Interviewer: Our starting design is a 67-residue minibinder: MKRNRLIFHPIYVKSLRNRFKYIDIVKDLRSGKISLEEALEKLKEIVKEEGLKESEAVKEMREVAKQ

Its target is an archaeal rRNA small subunit methyltransferase F RNA-binding PUA-like domain-containing protein: MPNSRNKAKKYLEERFGVETKELTLKEISGDFWLTSSEESNLEFETEGIRAVRVMDIGLKPTTYLLQLLDDEISRNVIEVNEKEMKTLEEGGMIQRTMGKKGYIALKFQGRVIGCGLYKDELVSSRIPEGRMKELVDSF

Predicted complex (target, then binder):
């Protein structure tokens, strides 16, 4: 539905400060996928990547979407150092003072690596555990 | 620059190392840092390592180059 797609785009613009005019988002099985064309057959979605998930508590960006947006993200993004990366990989939290609670972008060595969660002056990783280990091992 | 130019990424690249390489190739091609020919050459290793269909990766790069 046009209204649902606009909500996802507005979320990305307001939360992360990105422009979404050139994004093609399609709703597939309740989530929003970034695709190359609006004309694609949605019944057999082997195109694109999952970009925004619809959760009970609101909208959530996927780690892959944030990695793609990278330096276009201008809001709710933090840089973490090597020690903090290890803490996050182990399932711990790091202390930060940020604005509104919610999903954020995590940046390591100048590159957005994935989704985090900010709440009550603490940041945790929302990157899937196996992917987080892969990140730690590859840098 | 630049005005928030987004990268289309219709192909799932599984390994994070190759994913970051692929994203960089797309960004470099879109910004004019590399030519289409250079982008396609850099893609060969990723296509091979990920088991991707070369025709789909080439199609994506050609779409990026049109911008």
């Amino acid at each position: 539905m046009p209204n649902s797609r606009n909500k996802a785009k507005k979320y990305l613009e307001e939360r992360f400060g990105v422009e979404t005019k050139e994004l093609t988002l399609k709703e597939i099985s309740g989530d929003f996928w970034l695709t190359s064309s609006e004309e694609s057959n949605l019944e057999f979605e082997t195109e694109g990547i999952r970009a925004v998930r619809v959760m009970d508590i609101g909208l959530k960006p996927t780690t892959y979407l944030l990695q793609l947006l990278d330096d276009e993200i201008s809001r709710n993004v933090i840089e973490v150092n090597e020690k903090e990366m290890k803490t996050l990989e182990e399932g711990g939290m790091i202390q930060r003072t940020m604005g509104k609670k919610g999903y954020i972008a995590l940046k390591f060595q100048g590159r957005v690596i994935g989704c985090g969660l900010y709440k009550d002056e603490l940041v945790s990783s929302r990157i899937p555990e196996g992917r987080m280990k892969e990140l730690v091992d590859s840098f | 620059m630049k005005r928030n130019r987004l990268i289309f990424h219709p192909i799932y690249v599984k390994s994070l190392r190759n994913r970051f390489k692929y994203i960089d190739i797309v960004k470099d091609l879109r910004s004019g840092k590399i030519s289409l020919e250079e982008a396609l050459e850099k893609l060969k290793e990723i296509v091979k390592e990920e088991g991707l269909k070369e025709s789909e990766a080439v199609k994506e790069m050609r779409e990026v180059a049109k911008q």

How does the binder sit?

Designer: All the structures and outcomes we discuss are computed, not measured. The binder's first helix lays L16, R19, F20 and I23 against a mostly helical target surface that includes Y64, Q67, L68 and L135. Binder D24 pairs with target R111, and binder K27 with target D70 and D71. In the preceding loop, binder I7, F8 and Y12 rest against target L68, E22 and Y64, respectively.

Interviewer: What does the first round's mutation, D24E, do?

Designer: It is predicted to bind far more weakly. The aspartate forms a salt bridge with target R111, whereas the glutamate variant cannot be placed reliably. The charge is unchanged, so the extra methylene may spoil the pair's geometry.

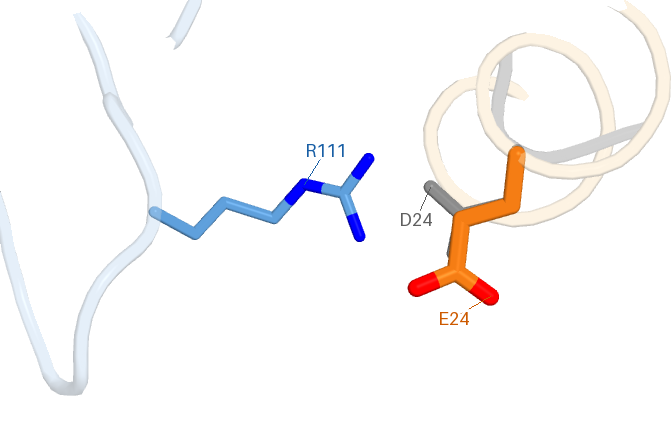
D24E overlaid on the earlier pose, with the old side chain gray, the new one orange and target R111 blue. Only one of the repeated predictions is pictured each time, with dashes for its possible hydrogen bonds; the text counts only contacts that most of the models share.

Interviewer: And R5S, in the binder's opening loop?

Designer: The calculation disfavors it. The arginine only grazes target E72, and the serine variant has no dependable pose, so the contacts do not explain the loss.

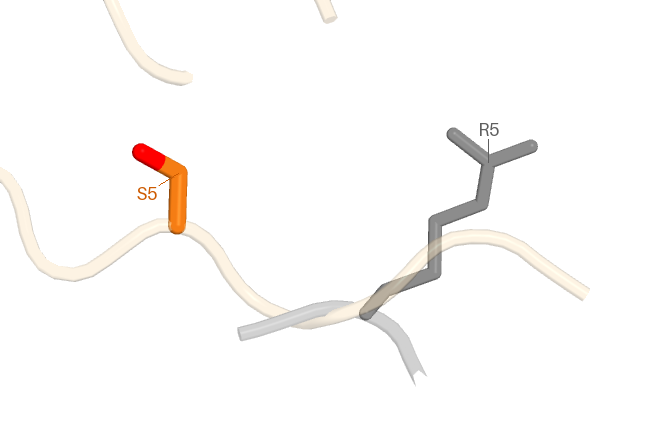
R5S overlaid on the earlier pose, with no target residue near enough to draw.

Interviewer: What about R17M+K27H, both in the first helix?

Designer: Predicted binding is much weaker, and the placement is uncertain. Binder R17 hardly meets target E134, but K27 bridges to target D70 and D71. A shorter, mostly neutral histidine probably serves those acids poorly, though either mutation could be responsible.

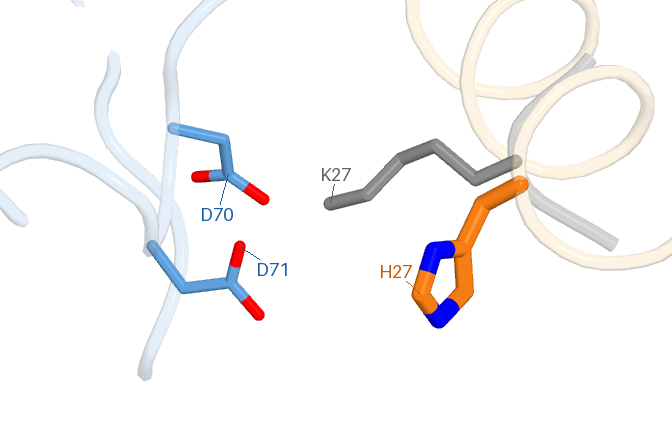
K27H overlaid on the earlier pose, beside target D70 and D71.

Interviewer: How does R19P fare in that helix?

Designer: It is predicted to bind about as well, so the start remains the running best. The arginine lies against target Y64 and hydrogen-bonds to Q67; proline meets target L135 in a shifted pose. New loop contacts, and relief from repulsion by target R131, may offset what is lost.

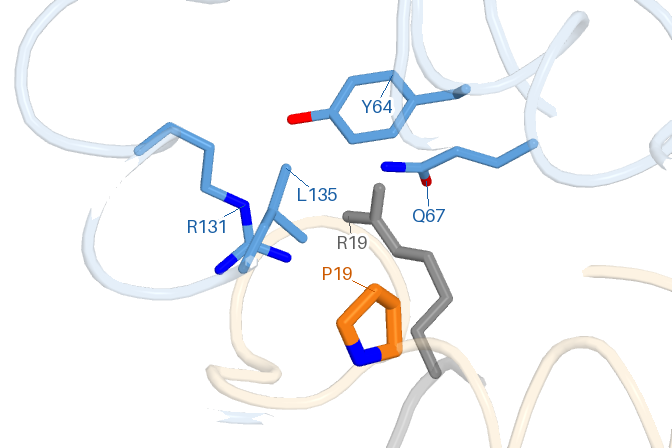
R19P with target Y64, Q67, R131 and L135.

Interviewer: What happens with R17K?

Designer: This variant is predicted to bind far more tightly and becomes the running best. The arginine skims target E134, and the lysine merely skims target S138. However, the pose shifts: binder P10 settles against target L34 and T35, and binder V13 gains a backbone hydrogen bond to target Y64. The benefit may come from that repositioning, though the contacts do not show why lysine prompts it.

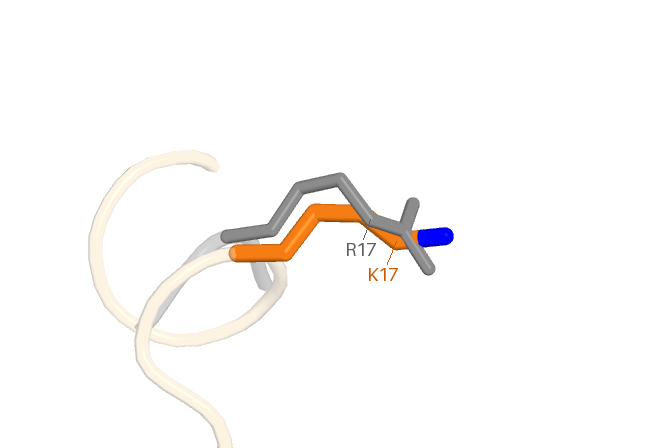
R17K, with no target residue close enough to show.

Interviewer: Back in the opening loop, what of Y12M?

Designer: It is disfavored relative to the running best. The tyrosine sits against target Y64 and hydrogen-bonds to target R131. Methionine keeps the Y64 contact and reaches target I49, but loses the hydrogen bond. A flexible, nonpolar chain apparently cannot replace a ring with a polar tip.

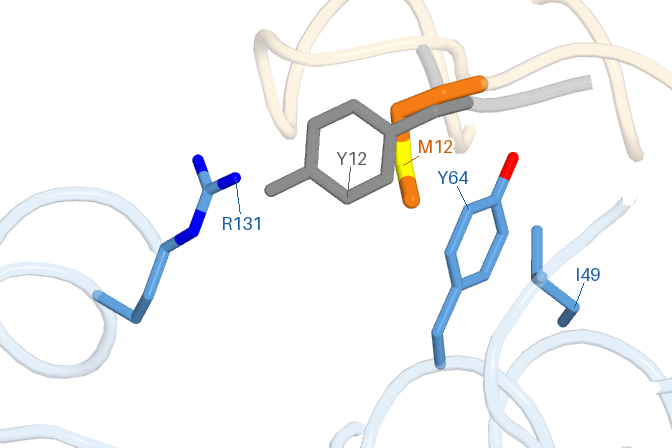
Y12M with target I49, Y64 and R131.

Interviewer: And L6K, in the same loop?

Designer: Predicted binding is essentially unchanged, and the mutation is not kept. Leucine nestles against target L23 and L34, while lysine lies along target E22. Trading a hydrophobic patch for an acidic neighbor may be a roughly even exchange.

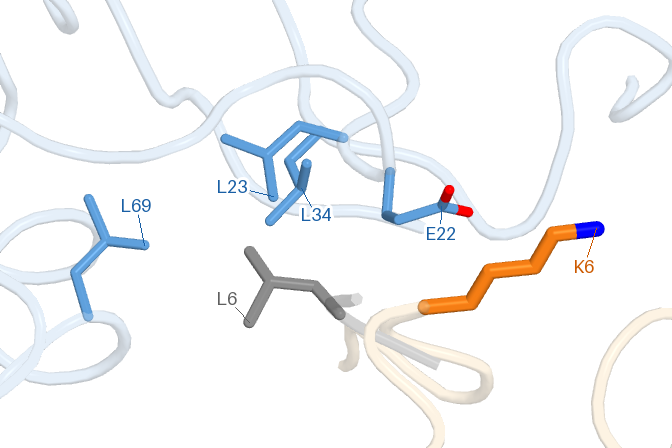
L6K with target E22, L23, L34 and L69.

Interviewer: What does Y12R+R19I give?

Designer: The calculation strongly disfavors the pair and finds no trustworthy pose. Both original residues touch target Y64, with binder Y12 hydrogen-bonding to target R131 and binder R19 to target Q67. The new arginine could repel R131, and isoleucine's side chain cannot hydrogen-bond, but this round does not separate the effects.

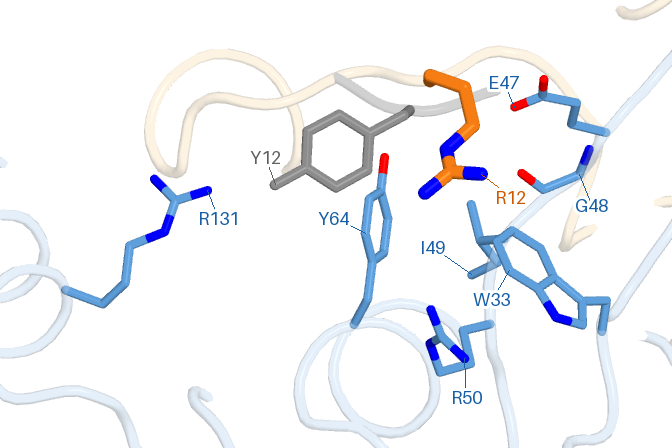
Y12R overlaid on the earlier pose, among target residues including E47, I49, Y64 and R131.

Interviewer: How about F20V, in the first helix?

Designer: It is expected to bind much more weakly. The phenylalanine ring spans target Q67, R111 and L135, and with valine the binder has no clear placement. Valine is probably too small to fill that space, and its branched shape is also less suited to a helix.

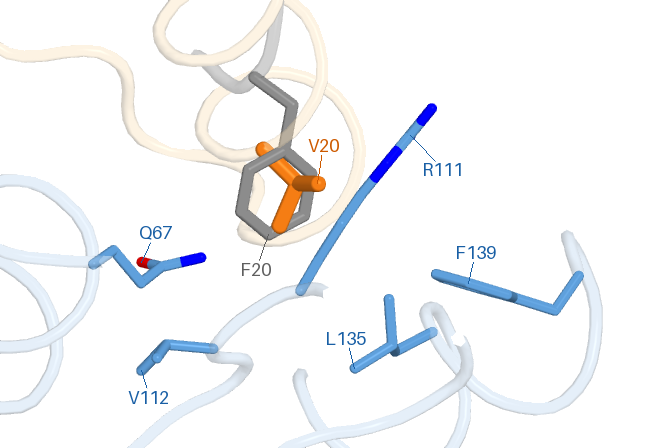
F20V with target Q67, R111, V112, L135 and F139.

Interviewer: And the loop pair Y12W+S15R?

Designer: That is heavily disfavored by the calculation. Tryptophan still touches target Y64 but lacks the tyrosine's hydrogen bond to target R131. Binder position 15 goes from brushing target E134 to a salt bridge with target E45. The binder sits differently, so that bridge may come at the expense of a better arrangement; neither mutation can be blamed alone.

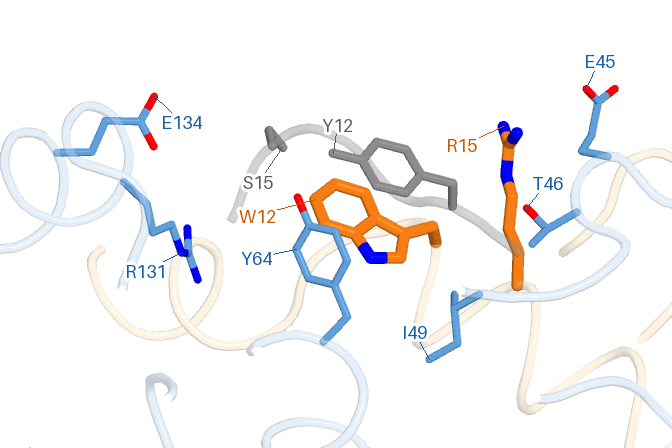
Y12W+S15R with target E45, T46, I49, Y64, R131 and E134.

Interviewer: What does D24N do?

Designer: Modelled binding is far weaker, with no reliable pose. Asparagine is about the size of aspartate but neutral, which suggests that the pairing with target R111 needs the charge as well as the fit.

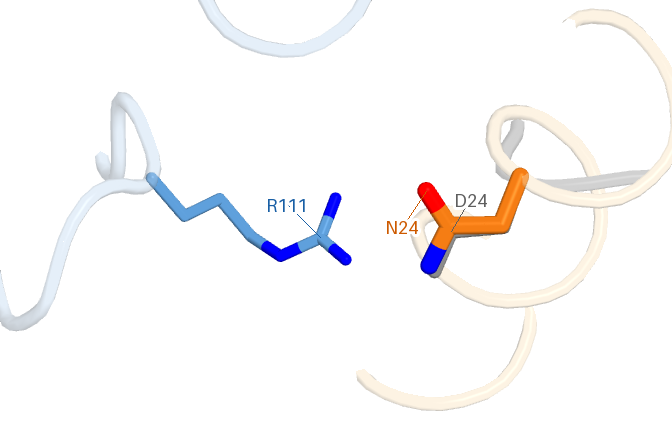
D24N overlaid on the earlier pose, beside target R111.

Interviewer: And D24N+K53L?

Designer: It too is predicted to bind far more weakly, and its placement is unresolved. Binder K53, in a later loop, has no consistent target contact in the running best. D24N alone produces a large loss, so we learn only that leucine does not rescue it.

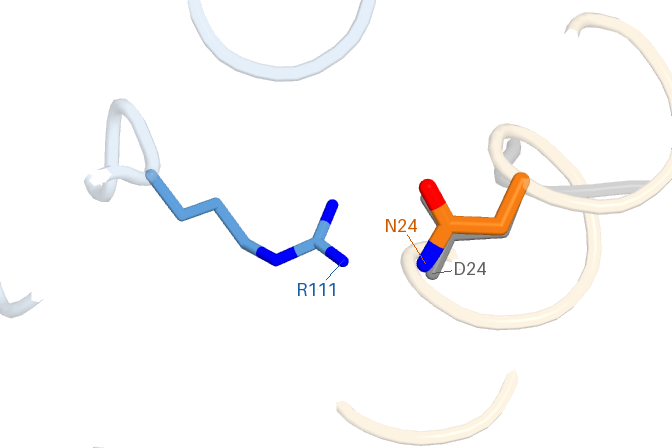
D24N from the paired variant, overlaid on the earlier pose near target R111.

Interviewer: What about D24Y?

Designer: The calculation strongly disfavors it and yields no convincing pose. A bulky, neutral tyrosine cannot form the salt bridge to target R111. Taken with glutamate and asparagine, it points to a need for a side chain that is both short and acidic.

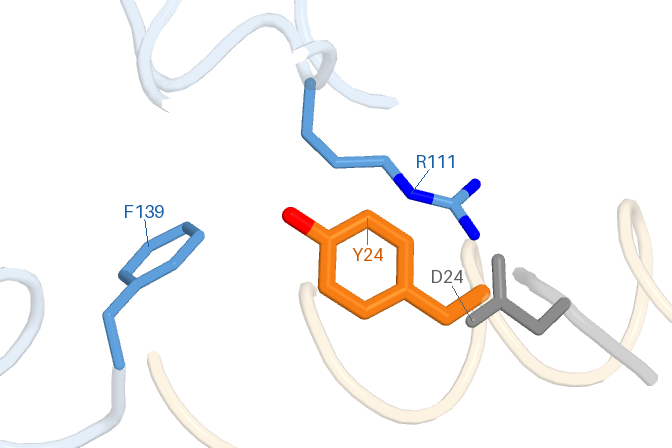
D24Y with target R111 and F139.

Interviewer: How does R5S+L16M compare?

Designer: It is predicted to bind more tightly, and both mutations join R17K in the running best. Binder R5 by now leans on target E22, while serine only brushes target L68, L69 and E72. In the first helix, methionine keeps leucine's contacts with target R131, E134 and L135, including the backbone hydrogen bond to E134.

Elsewhere, binder F8 and H9 gain contact with target F44, while binder P10 leaves target T35 and binder K27 loses its bridge to target D71. Methionine's flexibility may let the interface settle better. Still, R5S alone is disfavored in a different background and L16M never appears alone, so the credit belongs to the pair.

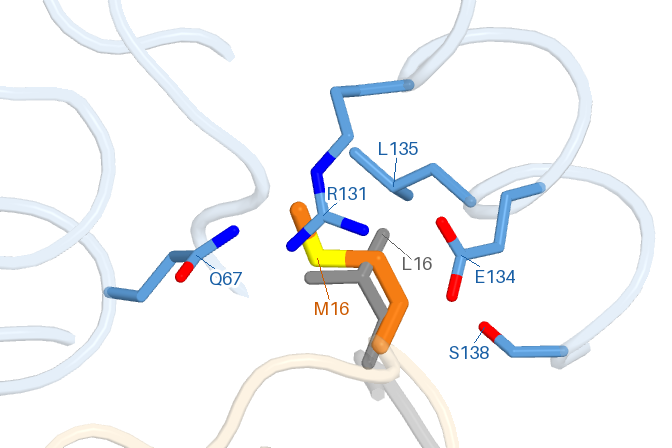
L16M with target Q67, R131, E134, L135 and S138.

Interviewer: What happens with E60S, in the third helix?

Designer: It is favored by the calculation and carried forward. Both glutamate and serine make only glancing contact with target F44, so the effect looks indirect. Binder H9 and E63 gain hydrogen bonds to target T46 and S36, respectively. Binder F8 moves from target S36 and F44 to L68, which binder I7 leaves. A smaller, neutral residue may ease the approach to this acidic target loop.

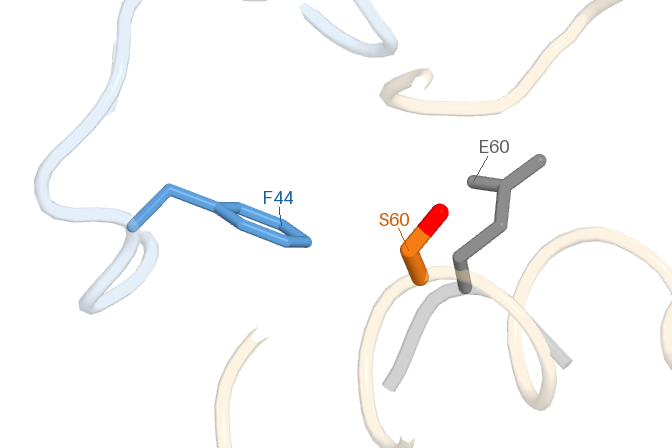
E60S with target F44.

Interviewer: And K27R+E56P?

Designer: Predicted binding becomes far weaker, so the running best stands. Arginine preserves the salt bridge to target D70 but sits near the positive target R111. In the third helix, binder E56 lies along target F44, E45 and T46, hydrogen-bonding to the E45 and T46 backbone and the T46 side chain. Proline retains only the F44 contact. The pose shifts, and binder H9 loses its hydrogen bonds to target T46. Losing this network is a plausible cause, although the arginine may contribute.

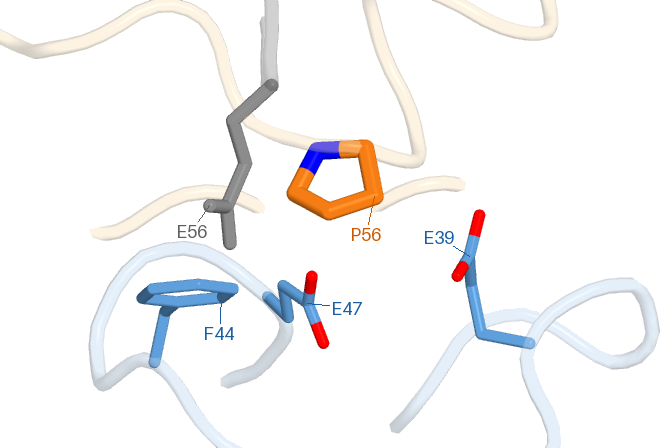
E56P with target E39, F44 and E47, the old binder overlaid on the new pose.

Interviewer: Which design comes out best overall?

Designer: The one carrying R5S+L16M+R17K+E60S, which has a confidently modelled interface and is predicted to bind far more tightly than the start: MKRNSLIFHPIYVKSMKNRFKYIDIVKDLRSGKISLEEALEKLKEIVKEEGLKESEAVKSMREVAKQ

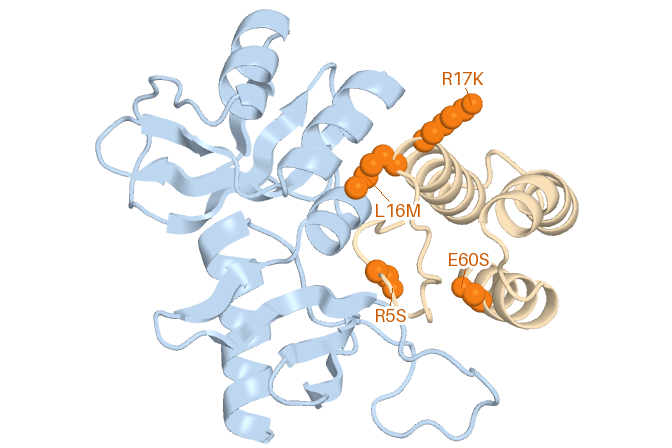
The whole final complex, with the target pale blue, the binder pale orange and side chains that differ from the start as orange spheres.

Interviewer: So what does this target want from a binder?

Designer: The predictions favor a first helix with a short acid at position 24 for target R111 and a large hydrophobic ring at 20 against target Q67, R111 and L135. Alongside them, the best design has binder M16 against target L135 and binder K27 paired with target D70. Lysine is preferred to arginine at binder position 17, despite scant direct contact.

In the opening loop, the predictions favor tyrosine at 12, beside target Y64. They also favor an arrangement in which binder H9 and E56 hydrogen-bond to the target loop around T46, with a small, neutral residue at binder position 60. Binder positions 6 and 19 each tolerate the single substitution tried alone.

The changes to avoid, by these predictions, are lengthening or neutralizing binder D24, shrinking F20, replacing Y12, and combinations that disrupt the hydrogen bonds to target T46.